The target is an N-acetyltransferase from Propionibacteriales, or possibly one domain of it. Its site spans several strands, the adjoining loops and parts of nearby helices.

Target sequence: MAEVKDNPEQSQYEIYVDGSKVGLMSYQIRGDTVTTPHTEIHPKYGGQGLGQQLVKEALDHIRDTGMFVRPTCPFVRDFIDNTPEYQEMVKQAER

The starting design is an 82-residue minibinder: QNFEFLSERFQRKERMYERIMRRVARGPEEGFGSDFSLRRLSPRQKRRYIRDLYEVLLEEARGNRRARRRIRRFYREALRLV

The two are predicted to dock like this:
């Protein structure tokens, strides 16, 4: 079972499989907006939906915290483009 | 004499982002696995990705001239690889 955790000390969400960190989604918080410039999953764990889980749970957490997202990572942007429920949390134009 | 301390947190992020910039510039695919390997990034998309990482690092190095100079050097070097 994969588990997603926020690591504010390193400013990234992390995804774990069997206690091992296998991916991350880095972020920078400025004001009410979270910029997400990079997301990665270890190549050995690709093709299992872990990147989608990581992005989904990170975006859910950002939204639940009352913040907007600026998805500069192309893969987060693509996820949002294909998942309408997250489109309204995108900060309008880059700030 | 100027003496600049950088936190271990920042230094880890700087090293990570430098590696990512170079990998994005050189590779036809990113190391995201198949979940994110939807397509090969165009040179314009690679430059934008690298620029966005660069801007995050510059902001975190605000007030540290030596670090900002290093970060600009990484950025220019990565763009040359695109």
């Amino acid at each position: 079972m994969a588990e997603v955790k926020d690591n504010p000390e390193q400013s990234q969400y992390e995804i774990y499989v069997d206690g091992s960190k296998v991916g991350l989604m880095s972020y920078q918080i400025r004001g009410d907006t979270v910029t997400t410039p990079h997301t990665e999953i270890h190549p050995k764990y690709g093709g299992q939906g872990l990147g989608q889980q990581l992005v989904k749970e990170a975006l859910d957490h950002i939204r639940d915290t009352g913040m907007f997202v600026r998805p500069t990572c192309p893969f987060v942007r693509d996820f949002i483009d294909n998942t309408p429920e997250y489109q309204e949390m995108v900060k309008q134009a880059e700030r | 004499q100027n003496f600049e301390f950088l936190s271990e947190r920042f230094q880890r992020k700087e090293r990570m982002y430098e590696r990512i910039m170079r990998r994005v510039a050189r590779g036809p695919e990113e190391g995201f696995g198949s979940d994110f390997s939807l397509r090969r990034l165009s040179p314009r998309q690679k430059r934008r990705y690298i620029r966005d990482l660069y801007e995050v690092l510059l902001e975190e190095a605000r007030g540290n001239r030596r670090a900002r100079r290093r970060i600009r050097r990484f950025y220019r070097e990565a763009l040359r690889l695109v």

Nothing here is measured experimentally: all structures and binding outcomes are computational predictions. Each variant is built on the running best, initially this starting design.

## Variant 1: Lys13 and Glu59

The binder's lysine 13 changes to tyrosine and glutamate 59 to arginine. Lys13 hydrogen-bonds to the target's Tyr27 backbone, while Glu59 rests against target Gln28 and forms a salt bridge with Arg30.

When you introduce both, predicted affinity falls sharply. No reliable binding pose emerges. Arg59 may repel Arg30, though either mutation could be responsible.

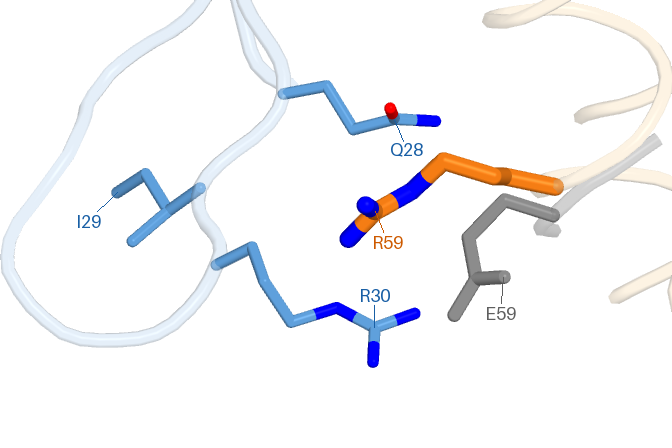
Glutamate 59 to arginine near target Gln28 and Arg30, with the old side chain gray, the new one orange and target residues blue. These views use one predicted model apiece and draw its polar contacts as dashes; the discussion ignores those that don't recur across predictions.

## Variant 2: Arg9 and Ile20

Arginine 9, which touches target Glu9 and hydrogen-bonds to its backbone, changes to tyrosine. Isoleucine 20, lying against target His38, changes to valine.

Evaluated for binding, the pair is predicted to be neutral. Tyr9 instead contacts target Gln10 and hydrogen-bonds to Ser11, while Val20 still reaches His38. The exchanged contacts may roughly balance.

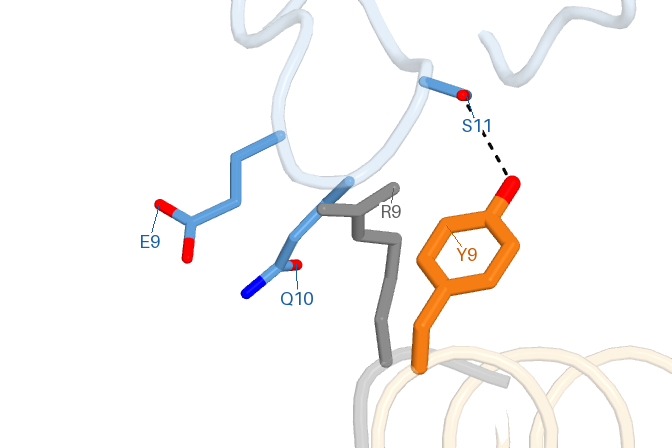
Arginine 9 to tyrosine beside target Glu9, Gln10 and Ser11.

## Variant 3: Ser34 and Tyr49

Serine 34 changes to aspartate and tyrosine 49 to alanine. Ser34 hydrogen-bonds to the target's Gly47 backbone; Tyr49 hydrogen-bonds to target His38 and leans on Pro74.

Together they leave the modelled hold much looser, without a dependable pose. Alanine lacks both ring and hydroxyl, a plausible cause, but Asp34 may contribute.

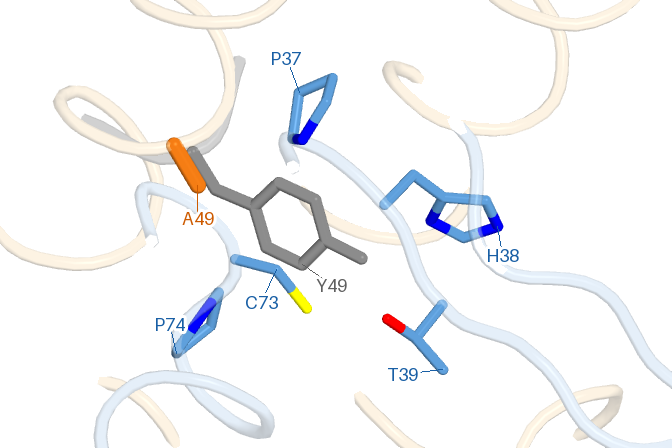
Tyrosine 49 to alanine, overlaid on the earlier pose near target His38 and Pro74.

## Variant 4: Asp35

Aspartate 35 changes to asparagine. The aspartate hydrogen-bonds along the target backbone from Gly47 to Gly51.

Between this variant and the running best, neither is predicted to bind better. Asn35 gives up those bonds and touches target Phe75. Carboxylates suit backbone amide groups, so this tolerance is surprising, and the contacts do not explain it.

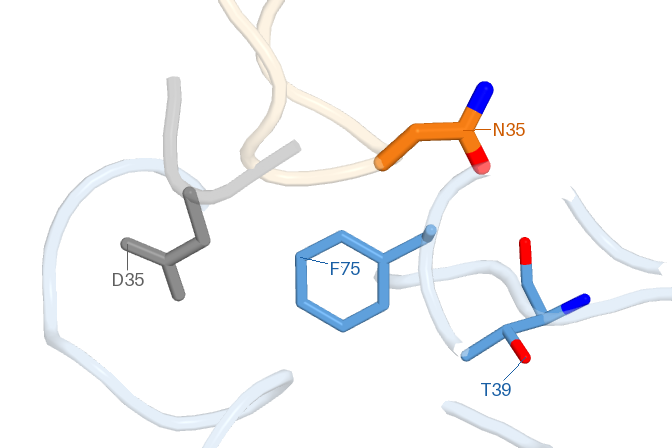
Aspartate 35 to asparagine near target Thr39 and Phe75, with the old binder overlaid on the new pose.

## Variant 5: Leu53

Leucine 53, which sits against target Pro37, changes to glutamate.

Incorporating it is expected to reduce affinity greatly, and the binder finds no convincing placement. Burying a charge against proline's nonpolar ring probably costs water interactions that the target cannot replace.

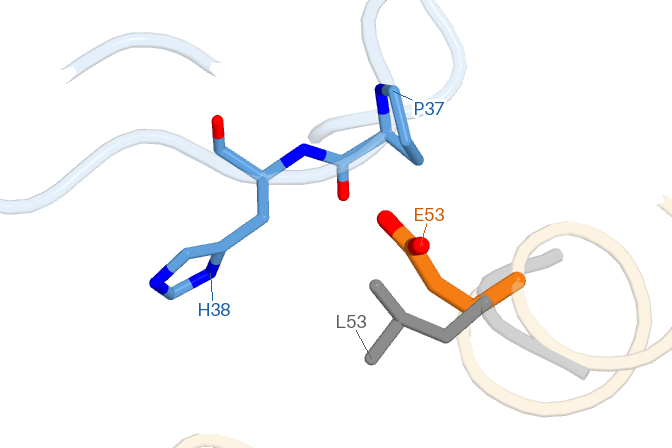
Leucine 53 to glutamate, overlaid on the earlier pose beside target Pro37 and His38.

## Variant 6: Asp52

Aspartate 52, in contact with target Thr72, changes to lysine.

Against the running best, the prediction is far worse, with no trustworthy pose. Target Arg77 lies nearby, so a long, positive side chain may be repelled or crowded.

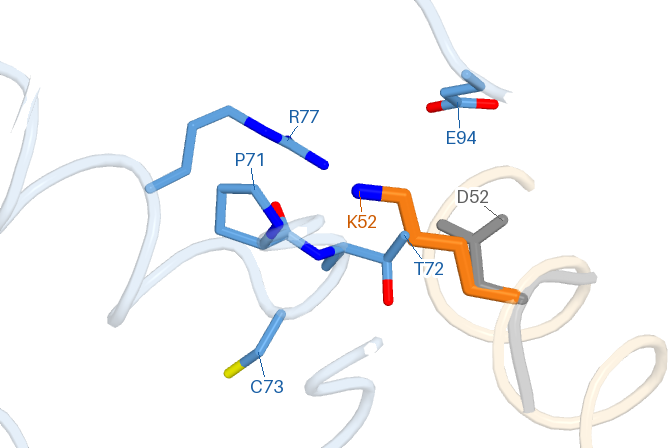
Aspartate 52 to lysine, overlaid on the earlier pose near target Thr72 and Arg77.

## Variant 7: Val56

Valine 56 changes to leucine. The valine nestles against target Gln28 and Pro37, and its backbone hydrogen-bonds to Gln28.

With leucine in place, computed affinity falls. Leu56 additionally reaches target Thr35, but the backbone bond disappears, as do binder Tyr17's contacts with target Ser26. The extra bulk may nudge the binder out of position.

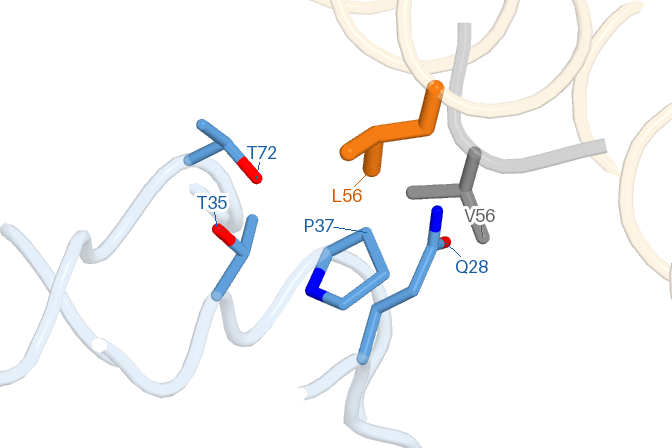
Valine 56 to leucine among target Gln28, Thr35 and Pro37.

## Variant 8: Ile20 and Asp52

Isoleucine 20, against target His38, and aspartate 52, against target Thr72, both change to leucine.

The predicted effect on binding is strongly unfavorable. Both leucines keep those partners, but binder Tyr49 trades its His38 hydrogen bond for one to the target's Pro37 backbone. Losing negative charge near Arg77 would also fit the lysine result, although Leu20 cannot be ruled out.

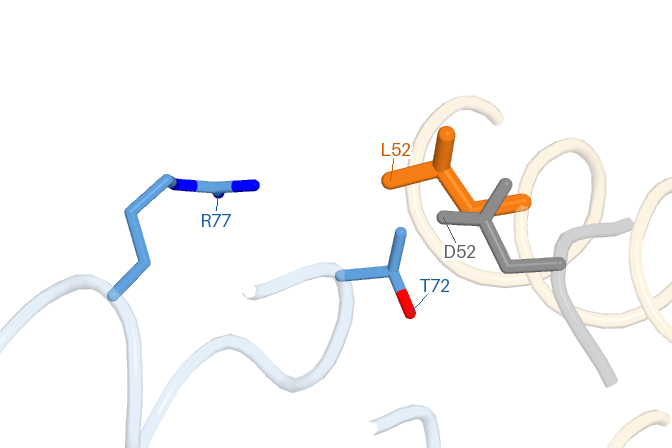
Aspartate 52 to leucine near target Thr72 and Arg77.

## Variant 9: Arg48

Arginine 48, which has no persistent target contact, changes to threonine.

This leaves the modelled hold about as it was. Thr48 makes no lasting contact either, suggesting that the position contributes little.

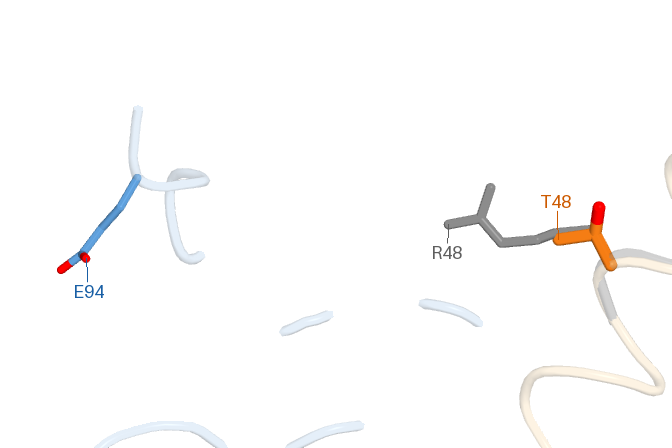
Arginine 48 to threonine near target Glu94.

## Variant 10: Arg12

Arginine 12, which only grazes target Gln10, changes to glutamine.

Of the two designs, neither has a predicted advantage. Gln12 hydrogen-bonds to Gln10, while binder Asp35 loses its bond to target Gly47. A peripheral hydrogen bond may add little because water competes for it.

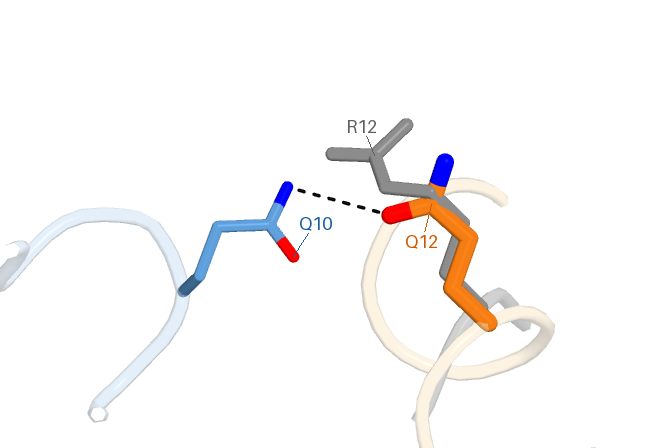
Arginine 12 to glutamine beside target Gln10.

## Variant 11: Arg12 and Tyr49

Arginine 12, at the edge of target Gln10, changes to histidine. Tyrosine 49, which engages target His38 and Pro74, changes to aspartate.

Incorporating both is predicted to cut affinity severely, leaving the pose unresolved. Since position 12 tolerates glutamine and both variants lacking Tyr49 fare badly, the tyrosine is the likelier cause, though neither isolates it.

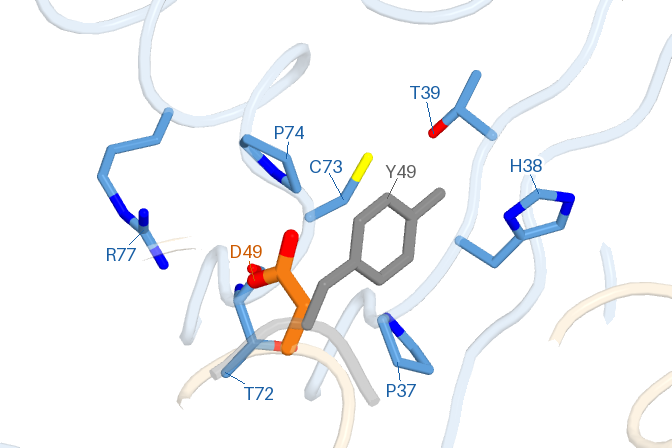
Tyrosine 49 to aspartate, overlaid on the earlier pose near target Pro37, His38 and Pro74.

## Variant 12: Arg9

Arginine 9, which contacts target Glu9 and bonds to its backbone, changes to threonine.

The computed comparison comes out better, and this variant becomes the running best. Thr9 keeps the backbone bond. Elsewhere, binder Phe32 gains a backbone hydrogen bond with target Ile41, and binder Glu60 bonds to target Gln28. A shorter side chain may let the binder settle more comfortably.

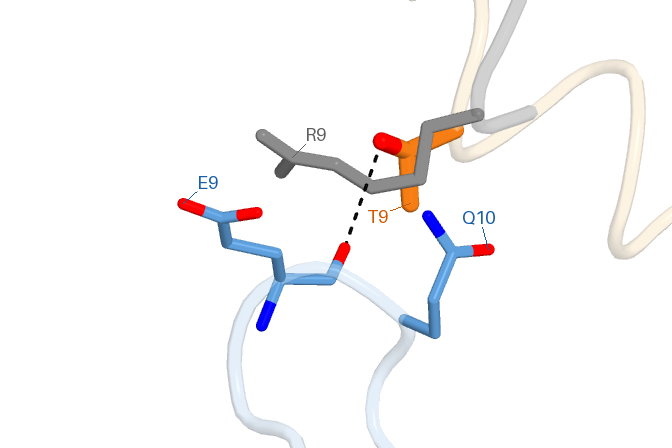
Arginine 9 to threonine beside target Glu9 and Gln10.

## Variant 13: Lys13 and Phe32

Lysine 13, bonded to the target's Tyr27 backbone, changes to phenylalanine. Phenylalanine 32, which touches target His38 and Glu40 and pairs with Ile41's backbone, changes to proline.

When you make both mutations, predicted affinity plunges and no credible pose remains. Phenylalanine cannot supply lysine's hydrogen bond, and proline lacks an aromatic ring and a backbone amide hydrogen. Either loss could matter.

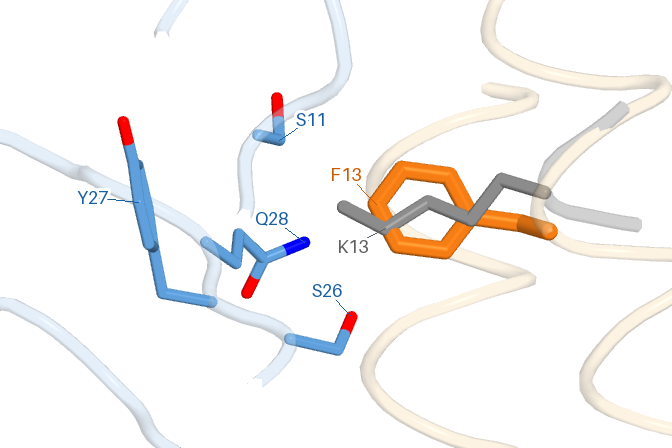
Lysine 13 to phenylalanine, overlaid on the earlier pose near target Ser26, Tyr27 and Gln28.

## Variant 14: Gly31

Glycine 31, a loop residue without a stable target contact, changes to proline.

Its computed effect on binding is neutral, so it is not kept. Pro31 also stays clear of the target, and binder Thr9 loses its bond to target Glu9. The loop apparently accepts a more rigid residue.

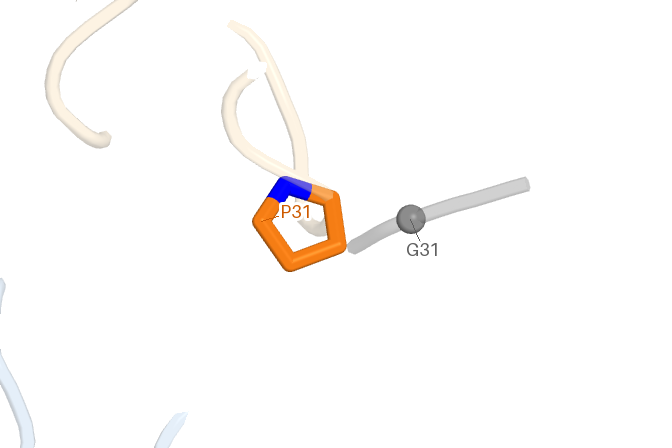
Glycine 31 to proline, with no target residue close enough to draw.

## Variant 15: Gly31 and Glu59

Glycine 31, free of lasting contacts, again changes to proline, and glutamate 59, salt-bridged to target Arg30, changes to aspartate.

The pair leaves the predicted hold tighter, and both mutations enter the running best. Asp59 keeps the salt bridge and hydrogen-bonds to target Gln28. Pro31 now meets target Pro43, and binder Phe32 reaches target Phe75 while losing its Ile41 bond. Proline alone is neutral, which points to the shorter acid or to cooperation between the two.

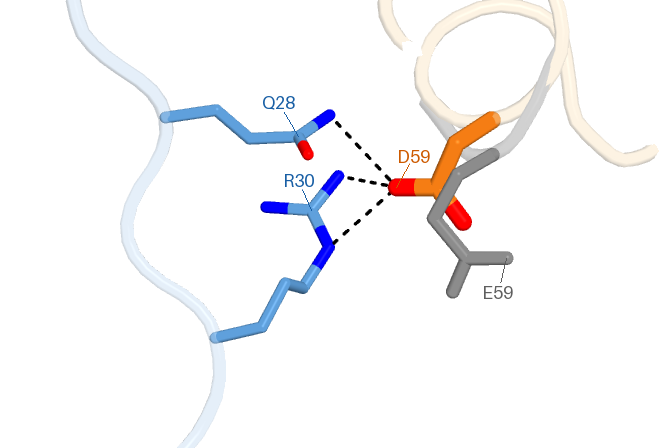
Glutamate 59 to aspartate beside target Gln28 and Arg30.

## Variant 16: Gln45

Glutamine 45, which does not consistently touch the target, changes to glutamate.

Neither this variant nor the running best is predicted to be the stronger binder, so the running best stays. Glu45 remains out of contact, which probably explains the tolerance, although binder Phe32 and Phe36 lose some packing.

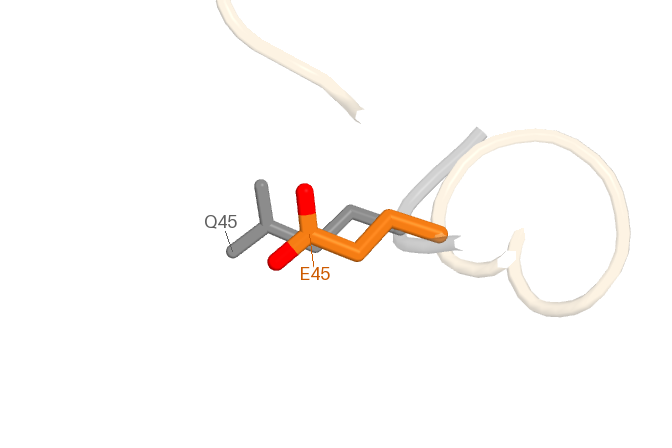
Glutamine 45 to glutamate, with no target residue near enough to show.

## What the target wants

The best design carries arginine 9 to threonine, glycine 31 to proline and glutamate 59 to aspartate. It has a confidently modelled interface and is predicted to bind far better than the start.

Final sequence: QNFEFLSETFQRKERMYERIMRRVARGPEEPFGSDFSLRRLSPRQKRRYIRDLYEVLLDEARGNRRARRRIRRFYREALRLV

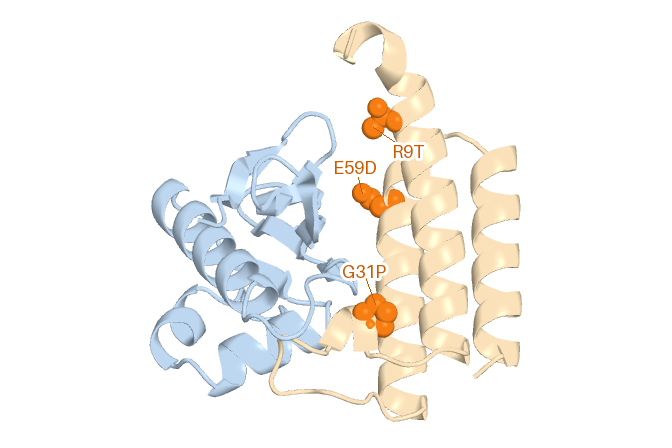
The final complex, with the target pale blue, the binder pale orange and the changed side chains as orange spheres.

The predictions favor a snug nonpolar center: binder Leu53 and a compact Val56 against target Pro37, and probably Tyr49 spanning target His38 and Pro74. Binder Tyr17, Ile20, Phe32, Phe36, Leu38 and Leu41 supply further packing, though none is tested alone.

Around that center, they favor acids at binder position 52, near target Thr72 and Arg77, and at 59, facing target Arg30, where aspartate does well alongside Pro31. A small polar threonine suits position 9. Binder positions 12, 45 and 48 accept the single mutations tried, and 35 accepts asparagine.

The predictions argue against charge at 53, extra bulk at 56 and lysine at 52. Less certainly, because these mutations come in pairs, they discourage removing Tyr49, aromatics at 13, proline at 32, leucine at 52 and arginine at 59.